Side-chain changes in a minibinder against a DUF5615 domain-containing protein

The target was a DUF5615 domain-containing protein from Bacteroidota, and the sequence used may represent one domain of it. The binding site spanned a leucine-rich helical surface and the neighboring C-terminal strand.

Target sequence: MKALCDVHIAFKVVYFLQKNGIETKHVNELPNGCFTADPEICDFADQGDYVMITKDADFLDSFLLQKSPRKLLKINLGNITTSRLIAILEENIDYLKSFFETNEGCIEIYSDRIFAYKPN

Starting minibinder, 63 residues: QALYDKNGPLSEEEKRKYLVRLLSKRYKEGIITEAQLYRLFDFFGVAPELHEELLRRIKEAAQ

In silico complex, binder last:
Amino acid sequence: MKALCDVHIAFKVVYFLQKNGIETKHVNELPNGCFTADPEICDFADQGDYVMITKDADFLDSFLLQKSPRKLLKINLGNITTSRLIAILEENIDYLKSFFETNEGCIEIYSDRIFAYKPN
Amino acid sequence: QALYDKNGPLSEEEKRKYLVRLLSKRYKEGIITEAQLYRLFDFFGVAPELHEELLRRIKEAAQ
């Protein structure tokens, strides 16, 4: 599993994912940094087989309508601390790795549930 | 199965409830058209005989 974190994901999350053996980039590391347009982010993620990690509904809309990015992790936790987000990711990290190593698709994280959907 | 939670496949009613919640606002806002909804029903594995009922529920939830 490889991951691309959008601009709203803290670098502490990037370091956590790397510590768990997940090759992880932040959008700020791309040539245009935080000014990278959403289609360009999606193309980069798909070309490099990155899971796009985001809080932004626009990436979910793009997944639903254009099937890009092919691998999406959508965070639906509201205004939580970075430490709490890391704790939730740590609790579920084996599930996330297993899902995205074998599938294209989307995982949505809510406080009480995790939904996953993939093409047939 | 196209839709799961962490513990396994959703029941058909849970799947339809999730899809109404996921799609009704997007339909209301014009982000997703009726034609695109039918394609998404196929993507999510909704049985064809249930498509019209699910569309009605989405439209009702959208107003």

In the starting design, the binder's N-terminal loop ran along the target strand, forming backbone hydrogen bonds with target A116 and K118. The binder's first two helices and their connecting loop covered target D61, L64 and L65 on the helix and F115 and Y117 on the strand.

All structures and outcomes were computational: a predicted interface, not an assay, decided each comparison. Each trial was built on the current lead, initially the starting design, and compared with it. Changes always refer to binder residues.

In trial 1, Y4S was predicted to be tolerated, with no gain, and was not kept. Serine preserved the backbone hydrogen bond to target A116 but gave up the tyrosine's packing against target A116 and K118, while binder K6 gained contact with target I114. The main chain therefore appeared to matter more than the ring at this position.

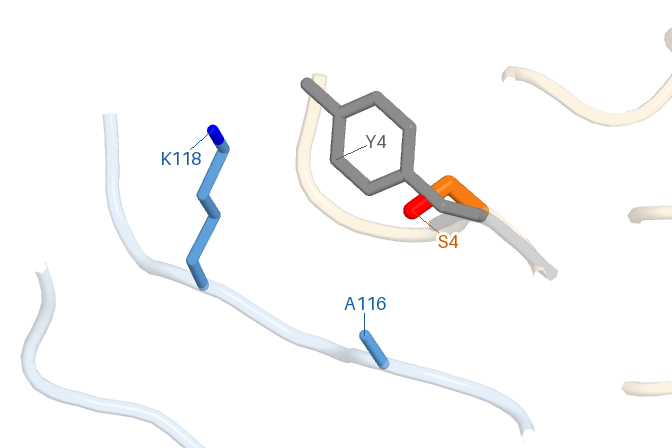
Y4S beside target A116 and K118, with the old side chain in gray, the new one in orange and target residues in blue. Each close-up shows one of several predicted models, with close polar atoms joined by dashes; a bond that most other predictions lack is treated as absent in the text.

Trial 2, L40M, scored far below the current lead. The leucine, in the binder's second helix, had rested against target L64, and methionine reached target L65 as well. Elsewhere, however, binder L22 lost contact with target L64, binder I31 with target D61, and binder F43 with target K67. The longer side chain may have disturbed the fit of its neighbors around the target helix.

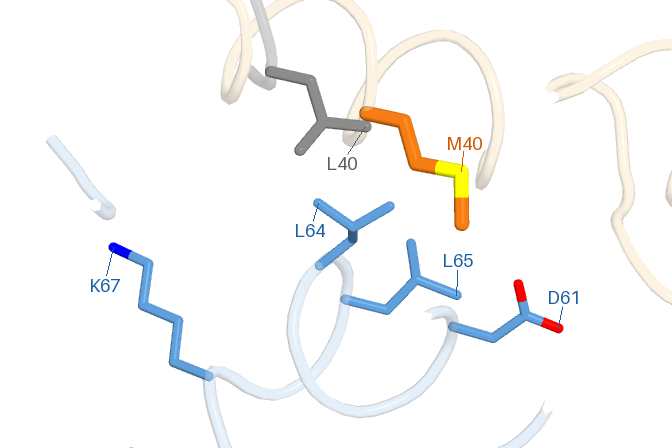
L40M with target D61, L64, L65 and K67.

Trial 3 combined L3G, L22I, I31A and I32Y and was strongly disfavored by the calculation. The first three changes removed packing against target Y117, L64 and D61, respectively, leaving only glancing contacts. The new tyrosine retained target L65 and both packed against and hydrogen-bonded to target D61. Binder R26 gained contacts with target A57 and D58, but binder E14 lost its salt bridge to target R113 and binder F43 parted from target K67. Lost nonpolar packing plausibly outweighed the additions, although no single change could be blamed.

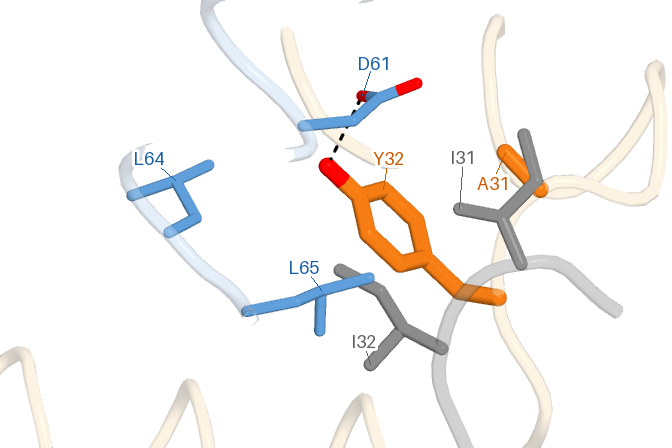
I32Y and I31A with target D61, L64 and L65.

I32V, in trial 4, scored about level with the current lead and was not adopted. In the loop between the first two binder helices, valine lay against target L65 just as isoleucine had. A slightly smaller branched side chain seemed sufficient for this contact.

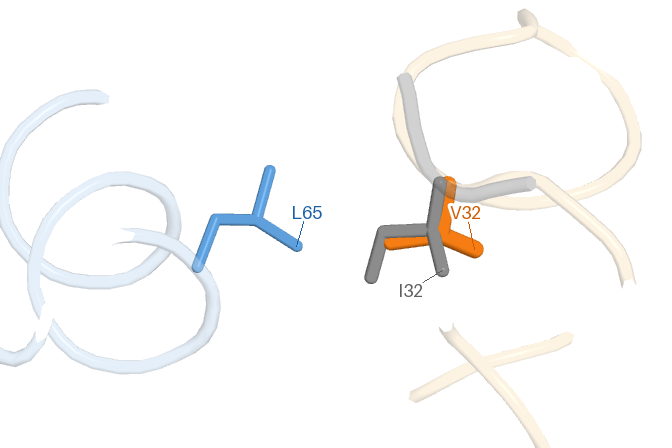
I32V next to target L65.

With F44Y in trial 5, predicted affinity was much lower. From the second binder helix, phenylalanine had bridged target L64 on the helix and Y117 on the strand. Tyrosine kept only the latter contact, and binder F43 lost target K67. Because the change added just a hydroxyl group, the likely explanation was that this nonpolar junction had little room for it or could not repay the cost of burying it.

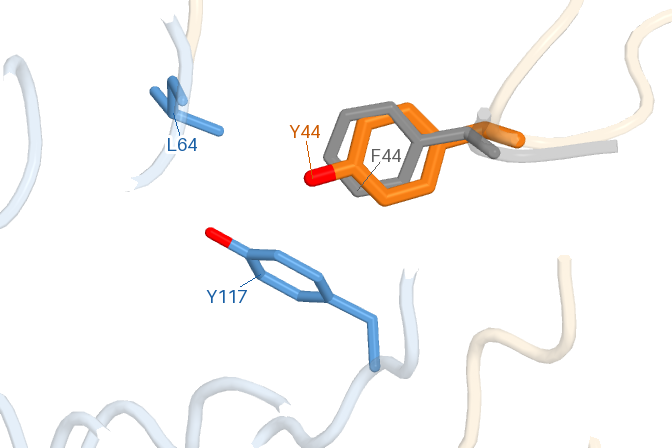
F44Y with target L64 and Y117.

Trial 6 introduced L3R, L40I, D42E and F43M, which together were predicted to be severely damaging. Binder F43 had fitted against target F63, K67, K118 and P119, whereas methionine contacted target L64 and K67 and formed a backbone hydrogen bond with target N120. Binder I40 retained target L64, but the new arginine lost the packing against target Y117, and the glutamate had no stable partner. The binder also shifted, breaking its N-terminal loop's polar links to target A116, R113 and N92. The contributions of the four changes could not be separated.

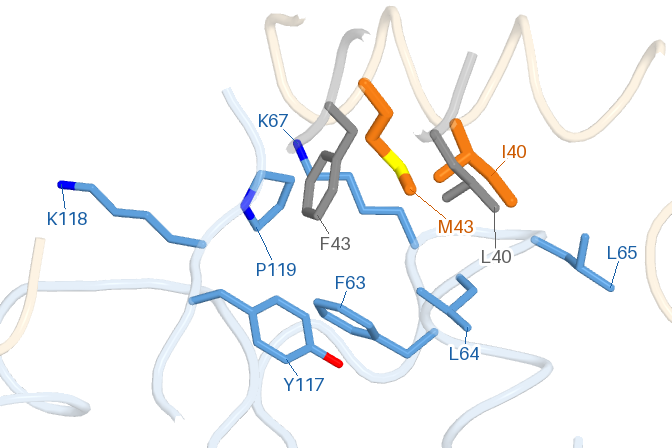
F43M and L40I among target F63, L64, L65, K67, Y117, K118 and P119.

In trial 7, the set A2R, E14Q, I32Q and D42E scored far below the current lead. No reliable binding arrangement was predicted, so the new contacts could not be described. Previously, binder A2 had formed a backbone hydrogen bond with target K118, and binder D42 had only grazed target N120. Removing the charge that paired binder E14 with target R113, or placing a polar side chain where binder I32 met target L65, could have contributed, but neither was tested alone.

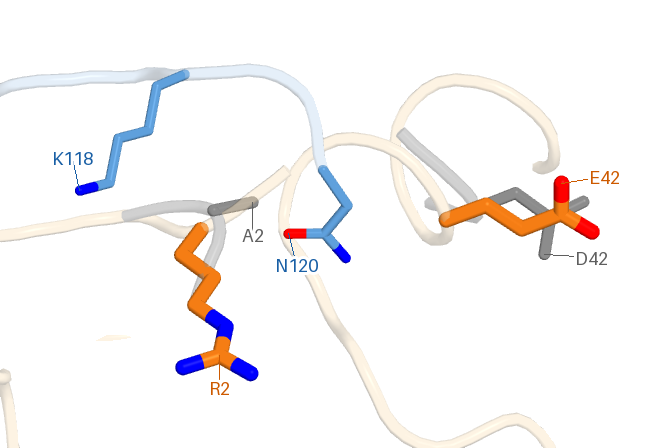
A2R and D42E with target K118 and N120.

The calculation disfavored L40F in trial 8. Like methionine, phenylalanine extended the contact from target L64 to L65, and again other contacts gave way: binder Q36 lost its packing with target L65, binder F43 with target K67, and binder D5 with target R113. Both single substitutions suggested that leucine already matched the available space and that greater reach came at a cost.

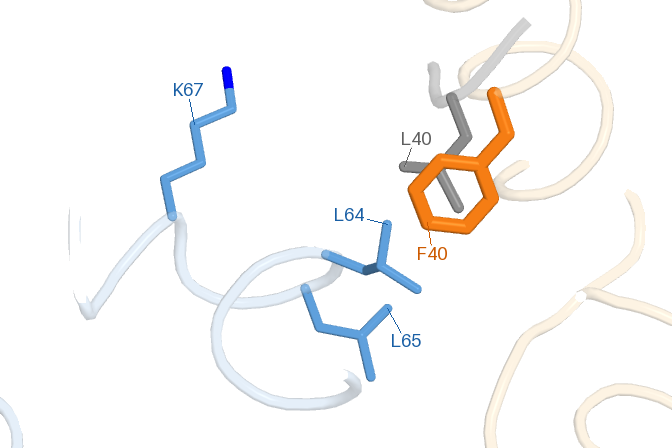
L40F near target L64, L65 and K67.

Trial 9, L3V, was predicted to be advantageous, and this design became the current lead. Leucine had packed against target Y117, whereas valine only brushed target F115, A116 and Y117, and binder D5 stopped packing against target R113. These contacts did not explain the gain. One possibility was that valine, whose beta-branched side chain favors an extended backbone, suited a segment lying alongside a target strand.

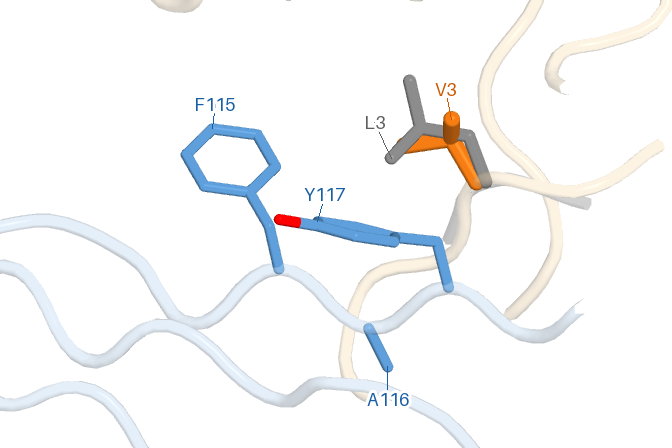
L3V alongside target F115, A116 and Y117.

V3F, in trial 10, lowered predicted affinity, so valine stayed. The ring restored packing against target Y117, and binder K6 gained a backbone hydrogen bond to target I114, while binder R26 lost contact with target L60. Leucine and phenylalanine thus both packed more closely than valine yet scored below it, suggesting that side-chain contact was not the main requirement here.

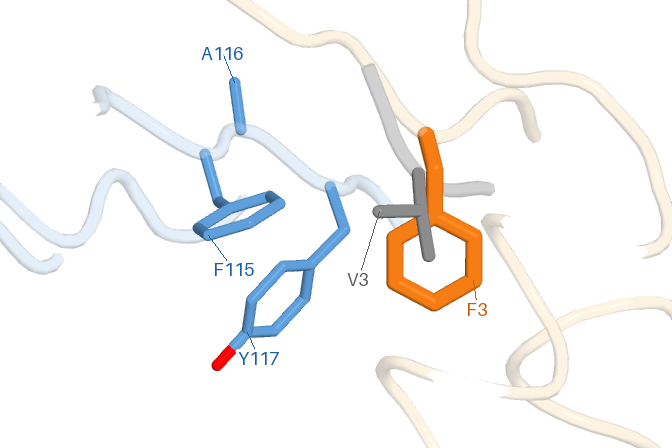
V3F alongside target F115, A116 and Y117.

In trial 11, K6P scored below the current lead. In that lead, the lysine of the N-terminal loop hydrogen-bonded to target N92 and lay against target Y95. Proline kept the Y95 contact and added target I114 but could not supply the hydrogen bond. In this sequence context, the extra packing apparently did not make up for that loss or for a more restricted backbone.

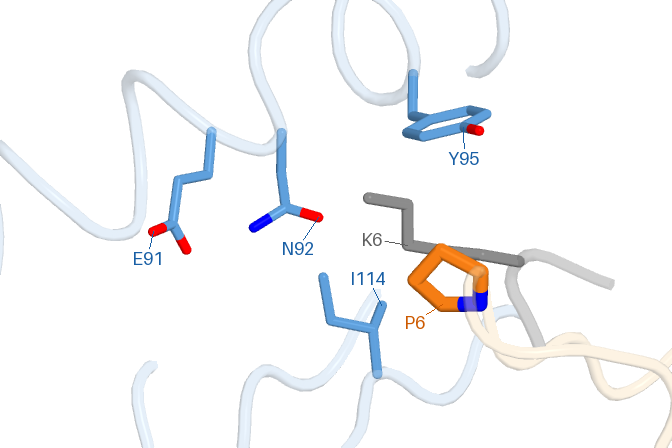
K6P with target E91, N92, Y95 and I114.

Trial 12 combined Q1N, D5T, K6P and Y18F and was favored by the calculation, so all four changes joined L3V in the current lead. Binder position 1 had no persistent target contact before or after. Threonine exchanged the aspartate's salt bridge to target R113 for light contact with target Y95, I114 and F115, and proline again packed against target Y95 and I114. In the first helix, binder F18 kept its ring against target F115 and Y117 without the tyrosine's hydrogen bond to target E108. Binder Y4 lost its packing with target A116.

Since K6P alone had been damaging, its companions must have either outweighed its cost or altered the setting in which it acted. The contacts did not reveal which, and no individual change could be credited.

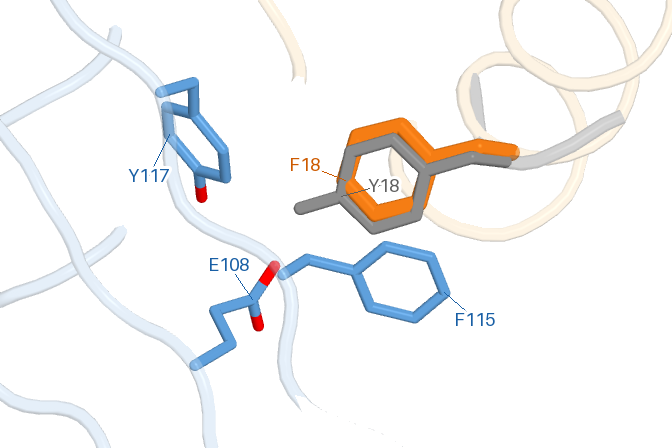
Y18F with target E108, F115 and Y117.

Y4F, P6I, L22Q and D42N, made together in trial 13, gave much lower predicted affinity. The binder could not be placed on the target with confidence. In the current lead, binder Y4 engaged target A116 and K118, binder P6 met target Y95 and I114, and binder D42 hydrogen-bonded to target N120 through backbone atoms. Binder L22 lay against target L64, so a polar glutamine there was a plausible liability, although the trial did not isolate it.

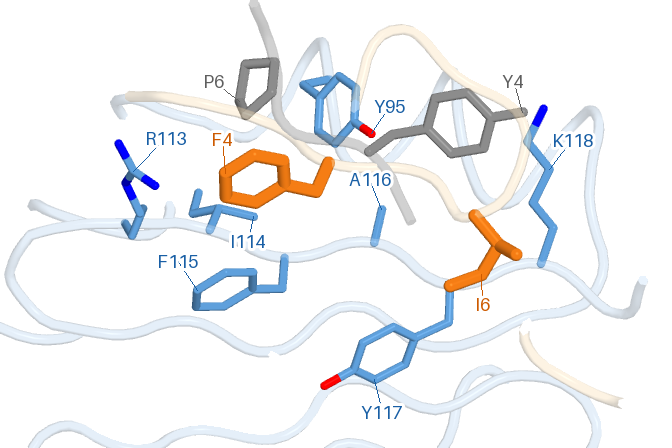
Y4F and P6I with target Y95 and the stretch from R113 to K118.

E60R, in trial 14, was essentially neutral in the calculation and was not retained. Neither side chain at this position in the binder's third helix made lasting contact with the target, which probably explained why even a charge reversal had little effect.

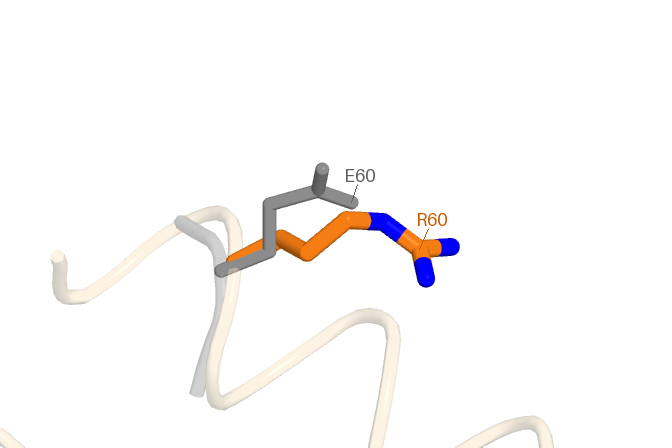
E60R, with no target residue close enough to be drawn.

In trial 15, I32W was predicted to be strongly damaging. Isoleucine had contacted target L65, and tryptophan spread across target D61 and L64 as well. Binder R26 gained a salt bridge to target D58, but binder L22 lost target L64 and binder F43 lost target K67. Given that valine had been tolerated here, the result suggested that a bulky ring displaced more useful packing nearby.

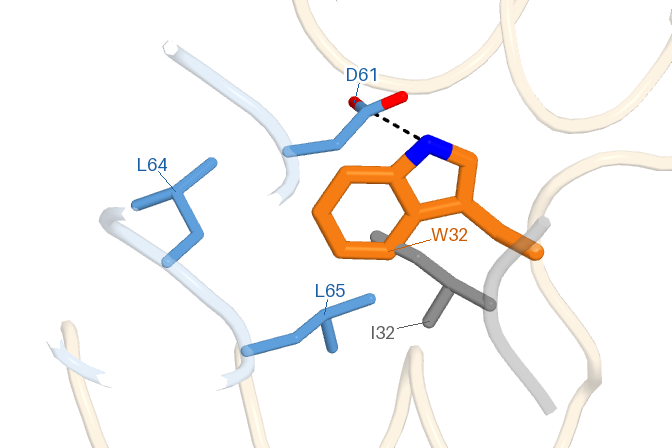
I32W with target D61, L64 and L65.

Trial 16, R26K, left predicted affinity about the same, and the current lead stood. From the first binder helix, lysine maintained the salt bridge to target D61 while its packing moved from target L60 to L64. Binder V3 and Y4 gained packing with target F115 and A116, respectively, and binder A2 lost its backbone hydrogen bond to target K118. Either long, positively charged side chain seemed able to serve opposite the target aspartate.

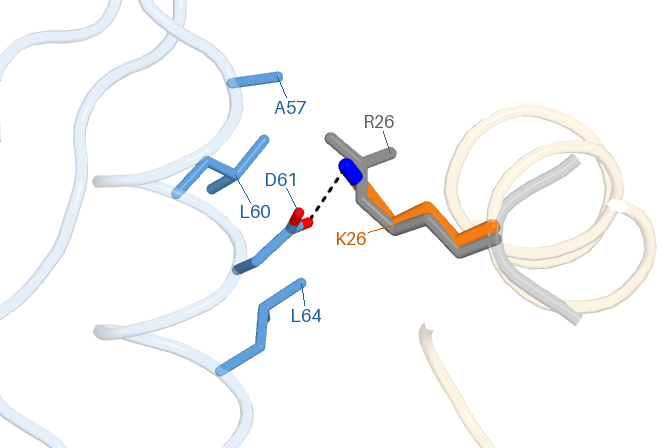
R26K with target A57, L60, D61 and L64.

Trial 17 brought together V3L, T5E, K15R and E29K and scored far below the current lead. Leucine packed against target F115 and Y117, while the new glutamate only skimmed target Y95, R113 and I114. Binder positions 15 and 29, in the first helix, remained without stable target contacts. Binder Y4 regained packing with target A116, but binder L22 lost target L64. The outcome agreed with the earlier preference for valine at binder position 3, though the other changes could also have contributed.

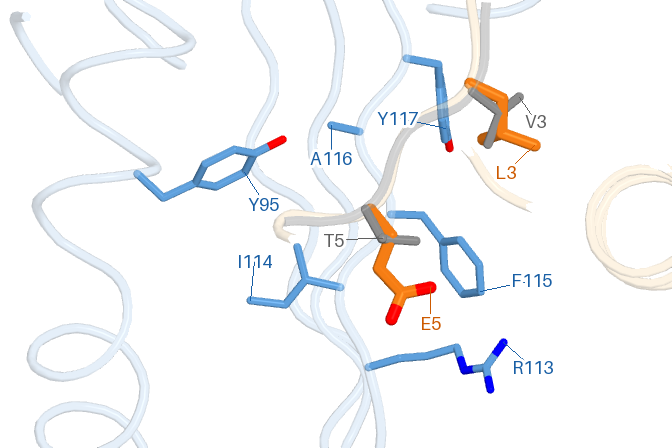
V3L and T5E with target Y95 and the stretch from R113 to Y117.

In trial 18, K25E was predicted to be tolerated, without improvement, and was not carried forward. Although it adjoined binder R26 in the first helix, this position had no consistent contact with the target as either lysine or glutamate, so its charge probably mattered little.

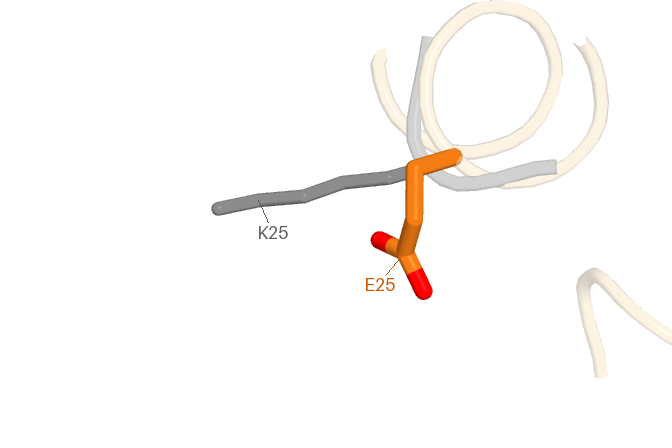
K25E, with no target residue near enough to be drawn.

The best design overall was that of trial 12, which carried Q1N, L3V, D5T, K6P and Y18F. It scored above the starting design, and its interface was predicted with confidence.

Final sequence: NAVYTPNGPLSEEEKRKFLVRLLSKRYKEGIITEAQLYRLFDFFGVAPELHEELLRRIKEAAQ

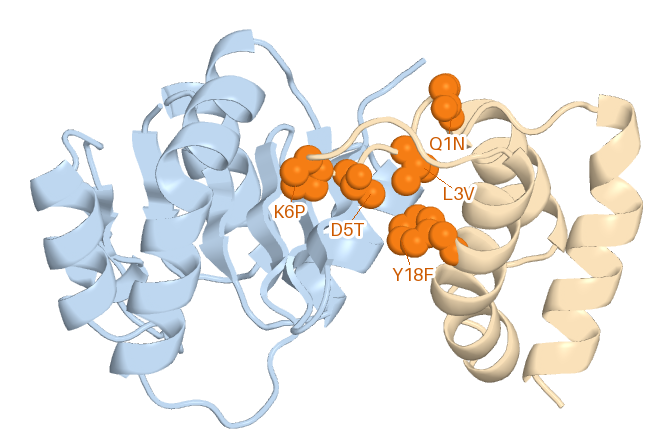
The whole final complex, with the target in pale blue, the binder in pale orange and side chains that differ from the start as orange spheres.

Taken together, the predictions favored a binder that fitted closely around target L64 and L65 with moderately sized aliphatic side chains: leucine at binder positions 22 and 40, and isoleucine or valine at 32. Binder F44 joined the target helix to the strand, binder F43 lay against target F63, K67 and the C-terminal tail, and either arginine or lysine at binder position 26 paired with target D61. Along the target strand, the calculation favored valine at binder position 3 and accepted tyrosine or serine at 4, both of which kept the backbone hydrogen bond to target A116. The best design also set binder F18 against target F115 and Y117 and binder P6 against target Y95 and I114, but these were favored only as part of a combination.

The predictions argued against longer or bulkier side chains at binder positions 3, 32 and 40 and against a hydroxyl on the ring at 44, while charge reversals away from the interface brought no benefit. Added contact at one position was a poor guide when its neighbors lost theirs: every variant in which binder L22 parted from target L64, or binder F43 from target K67, had lower predicted affinity.